The target was an archaeal TerB family tellurite resistance protein, or possibly one domain of it.

Target sequence: MALQSSRGLYLFLRTLEVAVDDDVITEDEMAILNILSRCLDLPDGVIGSCWAVVRGSMASPITSEQEASWSGKRLGDATCYQSAIIAALDDEVITEEEMAMLDCLRKAMGIQTNEHAMVAEAVLHMINNAGEERHRDRFEAYLTSHPYR

Starting binder sequence: QLEKEEEELDEIIEEVREFKKYALPEFYIVALALEANAEYVKIYIENLDDDDIDEEVLQDIEDEIDKLKDQLKELKAEDRRARRRRRRRRRR

A model of the two together, with the target as the first chain:
């Protein structure tokens, strides 16, 4: 499929580069990529074309000038980052590769300490309402093993 | 000043909670994300200083609320389509 240049595509490609570092996408990494494609409003089936771009077999539609112009932070960036965290929590353990993907996304979006704190509060509110004690433990483990820098 | 937006977010949260009761397992994690996202926007609003609220901030909030509504609508549609596929498999 032909890829349309967008900020969402840029963020997705950055995250995908981390996921395909060893030429294998795990089920856990795929869950993150699927929820990201939803919240970044990307077409169904985008992963295949994006993989071709990351591997260098297809040209990126994104120019250096466009990348420079996409520096501004949006409210939707924080909720998208949060969605990726929640997808990662679906597993028993957040892997080193998943943490790298979340870090890449957070840095690319410019998520600051106060925004991360609000993400944490929102996730805990949701977990408490849902009665999902296992998600609480996993989220707290993530914060302990990966303090915001 | 943002009471209408907060009420809309509360409605989204209640609608997601109801959807979660009957959602197929493959859609549950996406529903959790929508619920948390609505909670985040509420917290964001609660942390806004009155001096920081301008037209751009208001538009960002409205856009995110509209996005959440659209995502919930699509998620429900996906659940209905998946349920139709499962019924066809049972009849075979």

All structures, and all judgements of whether binding rose, fell or held, were computed rather than measured.

## Mutant 1

The binder's substitutions were L to W at position 32, Y to I at 44 and K to L at 67. The original residues contacted the target's M126, L75 and C39, respectively. The change was predicted to hurt binding. The tryptophan reached further, to target residues including I86 and H135, but the isoleucine traded L75 for M118 and the leucine lost the hydrogen bond to the C39 backbone. These losses may have outweighed the gain.

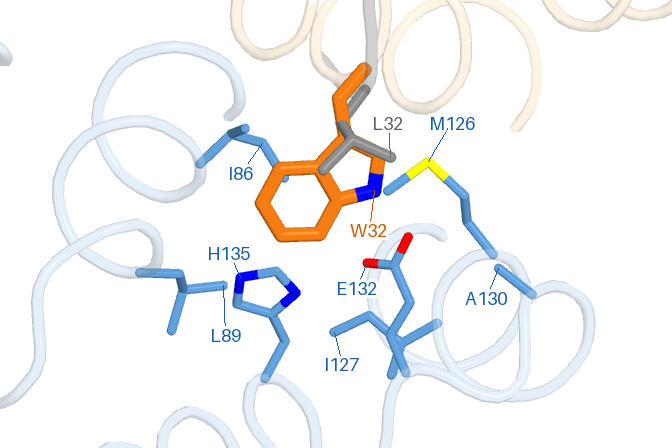
L to W at binder position 32 near the target's I86, M126 and H135, with the old side chain gray, the new one orange and target residues blue. Dashes in these pictures mark polar contacts in a single prediction; the discussion ignores those that don't recur across predictions.

## Mutant 2

This mutant changed E to D at positions 35 and 39, and Y to G at 40. The glutamates lay against the target's M126, A122 and H125, while the tyrosine nestled among L75, A78, T79, M118 and V119. Owing to these substitutions, the modelled complex weakened greatly. No reliable binding arrangement emerged, plausibly because glycine emptied a largely hydrophobic pocket and tends to destabilize helices.

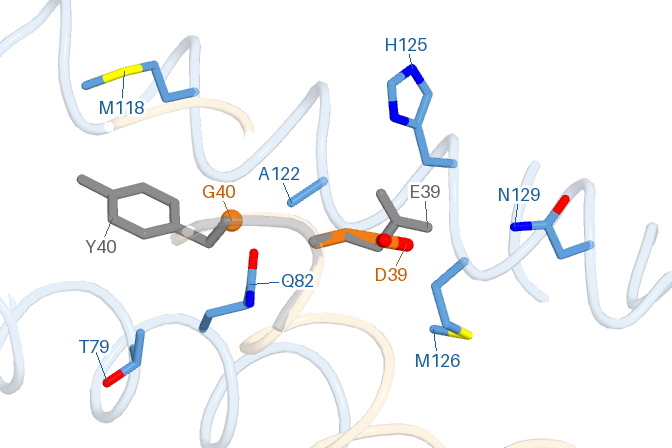
Y to G at 40 and E to D at 39, overlaid on the baseline's pose, near the target's T79, M118 and H125.

## Mutant 3

Lysine entered at three sites: A to K at position 36, Y to K at 44 and E to K at 78. The alanine sat against the target's Q82 and M126, the tyrosine touched L75, and the glutamate paired with R38. Against the baseline, the computed outcome was strongly negative. The binder could not be placed with confidence; crowding at 36 and repulsion from the target's R38 were both possible causes.

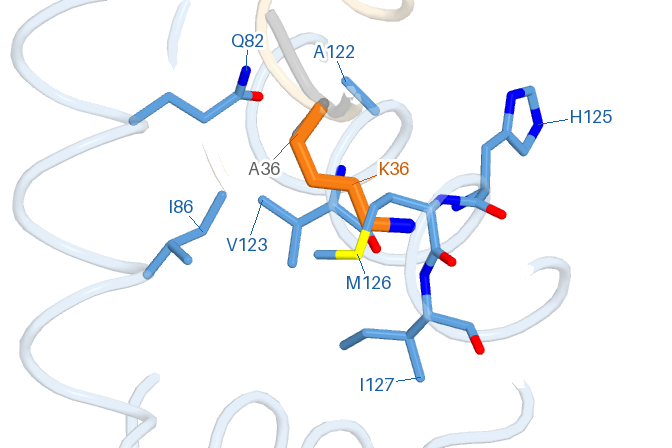
A to K at 36, overlaid on the baseline's pose, near the target's Q82, I86 and M126.

## Mutant 4

The substitutions were R to L at position 17, E to L at 35 and Y to Q at 40. The original residues met the target's N129, M126 and the pocket around M118, respectively. When they were replaced, the predicted complex was far weaker. Its geometry was uncertain, but polar glutamine was probably a poor substitute for an aromatic ring.

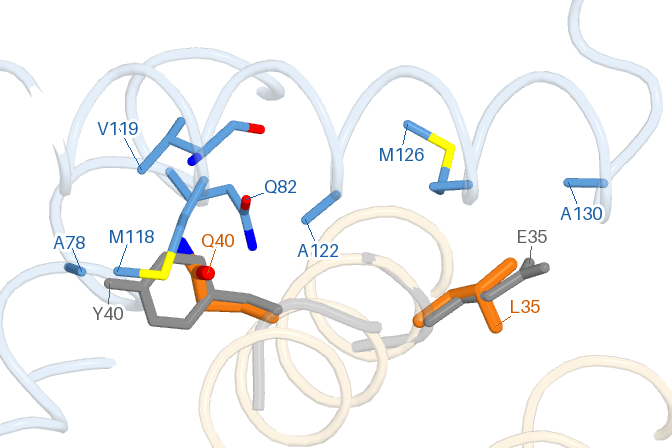
Y to Q at 40 and E to L at 35, near the target's M118, V119 and M126.

## Mutant 5

Here the binder changed from V to D at position 30, I to N at 43 and I to L at 61. Position 30 rested on the target's R38, 43 covered M118, E121 and A122, and 61 grazed L75. The change was predicted to hurt binding severely. Aspartate formed a salt bridge with R38, asparagine hydrogen-bonded to E121, and leucine settled against L75. However, packing on the target's A122, H125 and M118 diminished, suggesting that polar bonds could not replace nonpolar coverage.

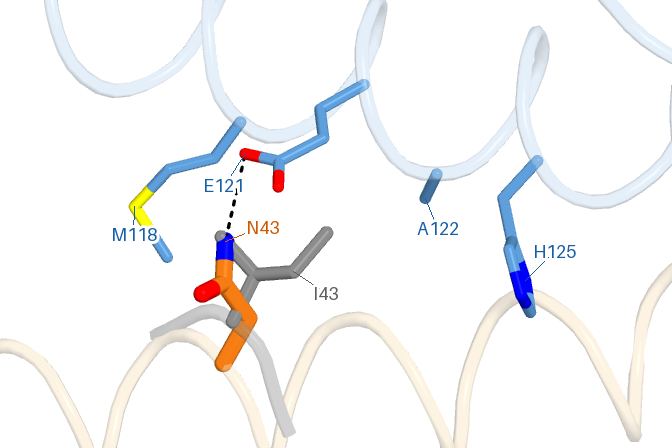
I to N at 43, near the target's M118, E121 and A122.

## Mutant 6

This mutant combined E to K at position 35, N to F at 37 and E to R at 39. The asparagine hydrogen-bonded to the target's Q82 and S83, and the glutamates touched M126, A122 and H125. As a result, the modelled complex weakened sharply. No dependable structure was obtained. Phenylalanine could not supply those side-chain hydrogen bonds, although the charge reversals may also have mattered.

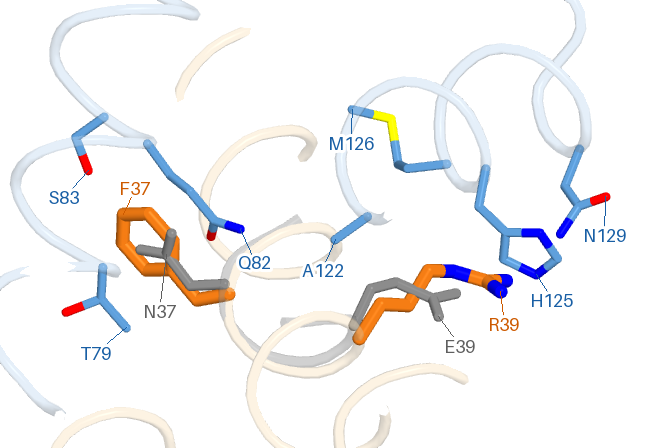
N to F at 37 and E to R at 39, near the target's Q82, S83 and H125.

## Mutant 7

The substitutions were A to Q at position 36, I to W at 61 and Q to Y at 71. The alanine adjoined the target's Q82 and M126; the others only brushed L75 (position 61) and R38 and C39 (position 71). The computed outcome was strongly negative relative to the baseline. The binder's placement was unresolved, perhaps because the larger side chains lacked room.

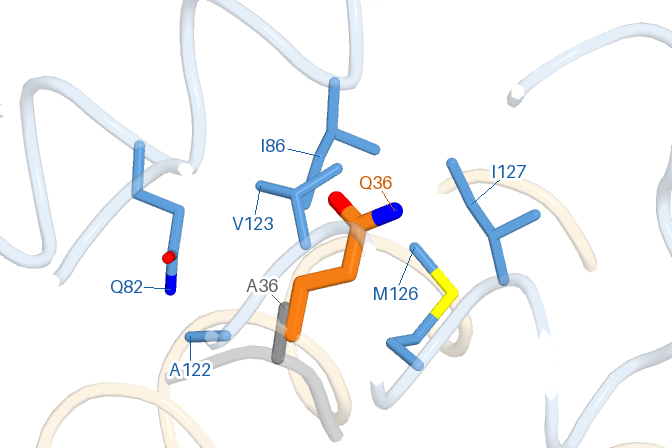
A to Q at 36, overlaid on the baseline's pose, near the target's Q82, V123 and M126.

## Mutant 8

The binder changed from Y to E at position 40, V to T at 41 and D to N at 60. The tyrosine filled the target's M118 pocket, whereas the other residues lay at the margin of L75. With these substitutions, the predicted complex was much weaker. No convincing arrangement was found, consistent with the cost of burying a carboxylate among nonpolar groups.

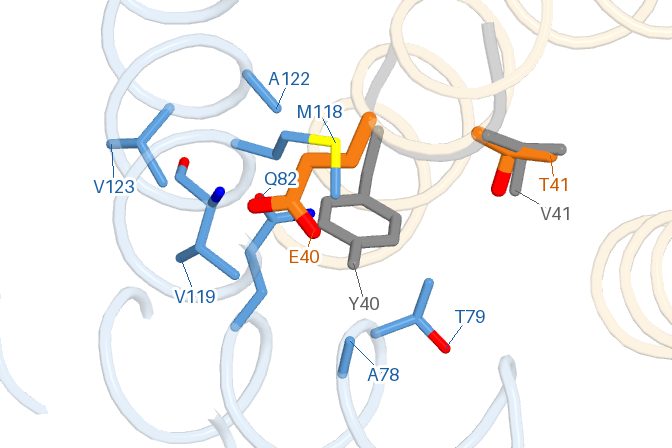
Y to E at 40 and V to T at 41, overlaid on the baseline's pose, near the target's T79, M118 and V119.

## Mutant 9

This mutant carried L to I at position 32, A to L at 36 and I to V at 43. Positions 32 and 36 shared the target's M126, and 43 spanned M118, E121 and A122. The change was predicted to hurt binding greatly. The complex had no well-defined geometry although every substitution remained hydrophobic, pointing to shape, possibly excess bulk at 36.

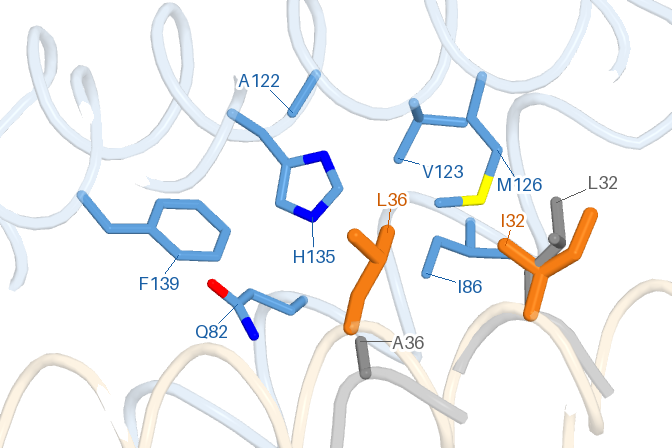
A to L at 36 and L to I at 32, near the target's Q82, I86 and M126.

## Mutant 10

The substitutions were I to Y at position 29, Y to K at 40 and K to N at 67. The original residues contacted the target's I86 and D90, the M118 pocket, and C39, respectively. Owing to the change, the modelled complex weakened drastically. Its structure was indeterminate, and a positive charge seemed no better suited to the pocket than a negative one.

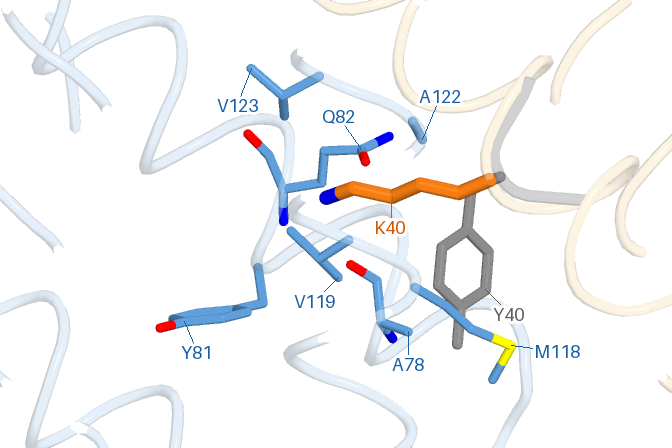
Y to K at 40, overlaid on the baseline's pose, near the target's A78, M118 and V119.

## Mutant 11

Here the binder changed from A to I at position 36, E to M at 39 and Y to R at 40. These residues lay against the target's Q82 and M126, A122 and H125, and the M118 pocket, respectively. Compared with the baseline, the computed outcome was heavily negative. No trustworthy placement emerged; bulk at 36 and charge at 40 were again plausible, but inseparable, causes.

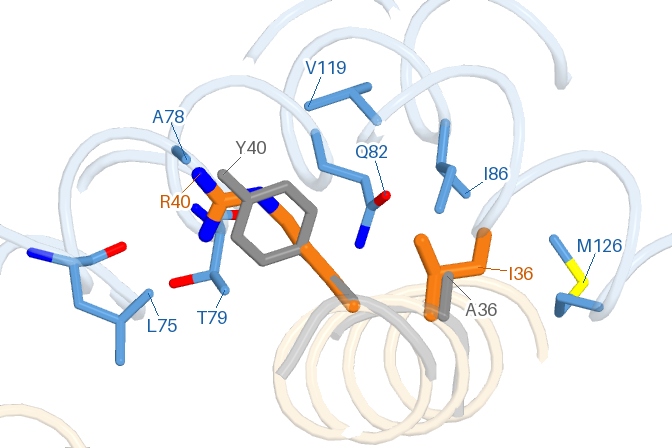
Y to R at 40 and A to I at 36, overlaid on the baseline's pose, near the target's T79, Q82 and M126.

## Mutant 12

This mutant combined K to P at position 20, Y to F at 28 and E to A at 64. The lysine skimmed the target's A130, the tyrosine hydrogen-bonded to E132, and the glutamate touched L75 and hydrogen-bonded to T79. When the substitutions were introduced, the predicted complex was essentially no different. None of the new residues held a steady contact, but binder positions 32 and 36 gained packing on the target's I86. The lost bonds were apparently dispensable or compensated.

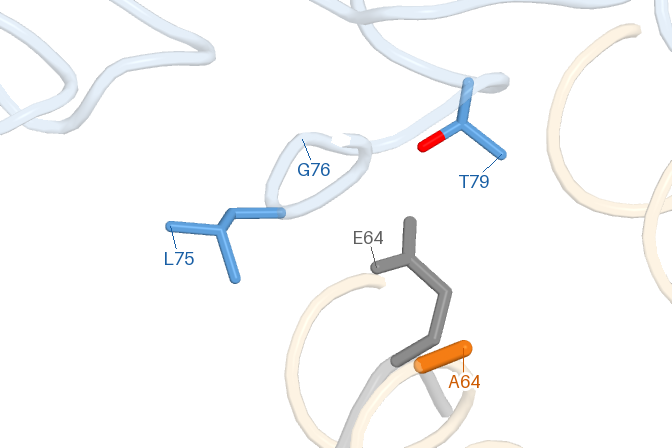
E to A at 64, near the target's L75, G76 and T79.

## Mutant 13

The substitutions were Y to F at position 40, E to K at 64 and K to I at 67. The original residues engaged the target's M118 pocket, L75 and T79, and C39, respectively. The change was predicted to be roughly neutral for binding, and the starting design remained the baseline. Phenylalanine kept the pocket contacts except L75, while the other new residues largely disengaged. The ring at 40 therefore seemed to matter more than its hydroxyl.

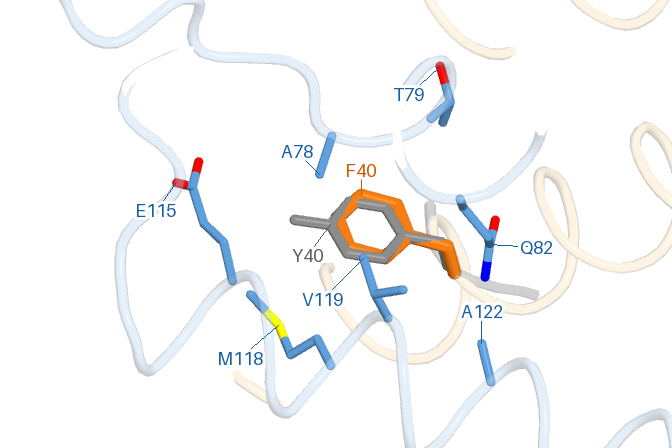
Y to F at 40, near the target's A78, T79, M118 and V119.

## Mutant 14

The binder changed from Y to F at position 44, N to R at 47 and R to S at 89. Position 44 touched the target's L75, 47 touched M118, and 89 had no stable contact. Owing to these substitutions, the modelled complex strengthened, and this mutant became the baseline. Phenylalanine bridged L75 and M118, arginine formed a salt bridge with E121, and serine stayed clear. The binder's K20 also paired with the target's E132. Broader hydrophobic coverage and complementary charges probably contributed together.

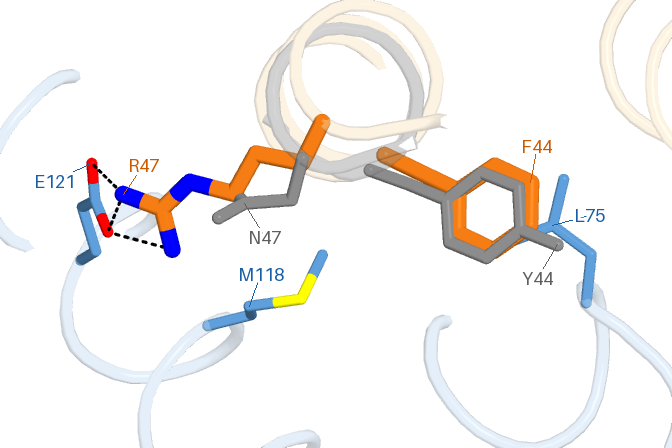
Y to F at 44 and N to R at 47, near the target's L75, M118 and E121.

## Mutant 15

This mutant carried E to Q at position 39, V to T at 41 and I to D at 61. In the new baseline, the glutamate hydrogen-bonded to the target's H125, the valine rested on L75, and the isoleucine grazed it. The computed outcome against that baseline was strongly negative. Glutamine kept its packing but lost the bond, threonine loosened from L75, and aspartate stayed marginal. The binder's F44 also left the target's M118. Added polarity beside L75 may have unsettled the hydrophobic cluster.

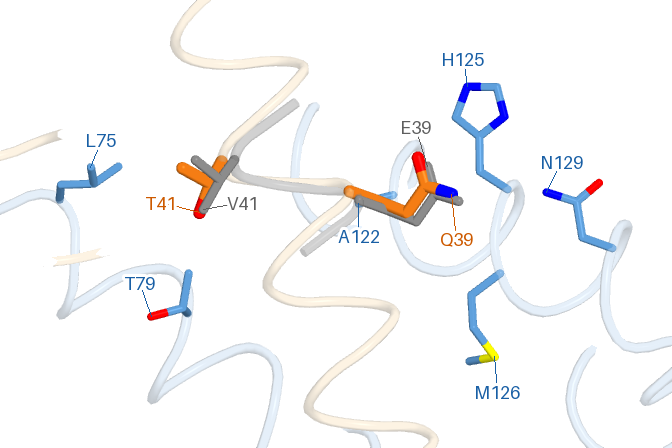
E to Q at 39 and V to T at 41, near the target's L75, T79 and H125.

## Mutant 16

The substitutions were R to T at position 17, N to L at 37 and D to L at 60. The arginine brushed the target's N129, the asparagine hydrogen-bonded to Q82 and S83, and the aspartate to the L75 backbone. With the substitutions in place, the predicted complex was far weaker. The binder found no reliable position, likely because leucine could reproduce none of these side-chain bonds.

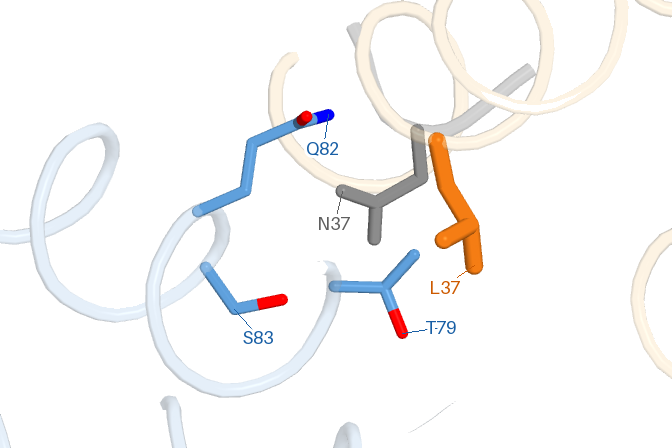
N to L at 37, near the target's T79, Q82 and S83.

## Mutant 17

Here the binder changed from F to E at position 27, F to T at 44 and E to L at 64. Position 27 skimmed the target's R38, 44 bridged L75 and M118, and 64 contacted L75 and T79. The change was predicted to hurt binding. Glutamate made no steady contact, leucine lay against L75 and G76, and threonine scarcely reached L75 or M118. Since other mutants had tolerated replacements at 64, losing the ring at 44 was the likelier cause.

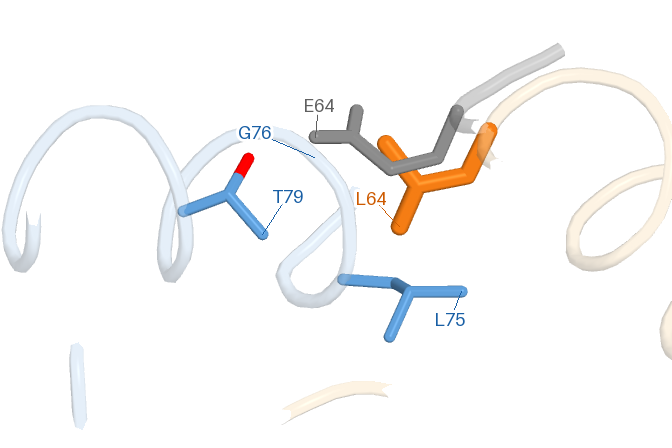
E to L at 64, near the target's L75, G76 and T79.

## Mutant 18

This mutant combined V to I at position 30, K to H at 67 and E to R at 74. The valine rested on the target's R38, the lysine hydrogen-bonded to the C39 backbone, and the glutamate had no stable contact. Owing to the substitutions, the modelled complex strengthened, and they were retained. Isoleucine stayed on R38, while histidine kept the C39 bond and added one to D41. Arginine formed a salt bridge with D44 despite lying near the like-charged R38, and the binder's Q71 also bonded to the target's D41. Engaging this acidic loop probably helped, though no substitution was tested alone.

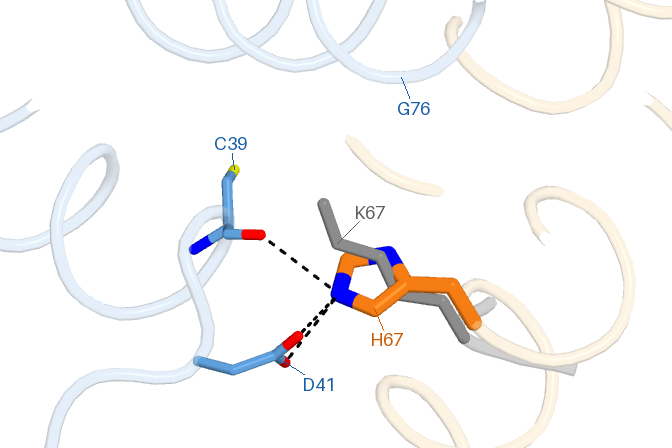
K to H at 67, near the target's C39 and D41.

## What the predictions favored

The best design was mutant 18, which also carried the substitutions of mutant 14. It was predicted to bind far better than the starting design, with a confidently modelled interface.

Final binder sequence: QLEKEEEELDEIIEEVREFKKYALPEFYIIALALEANAEYVKIFIERLDDDDIDEEVLQDIEDEIDHLKDQLKRLKAEDRRARRRRRRSRRR

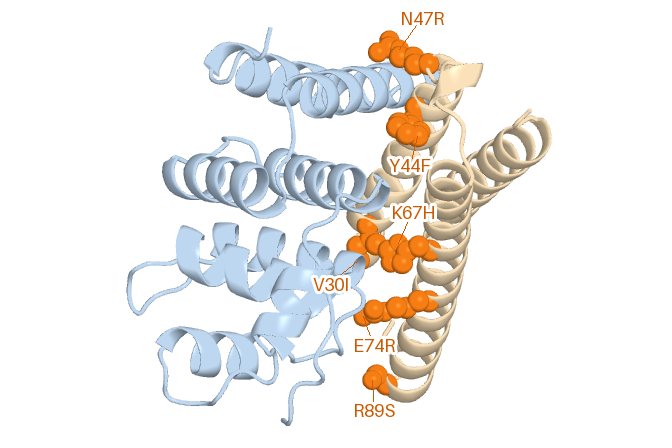
The final complex, with the target pale blue, the binder pale orange and side chains differing from the start as orange spheres.

The binder's second helix carried most of the interface. The predictions favored an aromatic ring at position 40, in the pocket formed by the target's A78, T79, M118 and V119, flanked by nonpolar valine at 41, isoleucine at 43 and phenylalanine at 44. They also favored small alanine at 36, asparagine at 37 for bonding to the target's Q82 and S83, and glutamate at 39 beside its H125. Around this core, they favored arginine at 47 and 74 and histidine at 67, facing the target's acidic E121, D44 and D41, respectively. Position 64 appeared more forgiving.

Because substitutions always came in groups, individual preferences remained inferences. The predictions nevertheless argued against enlarging position 36, making 37 hydrophobic, removing the ring at 40 or 44, and placing polar side chains at 41 or 43.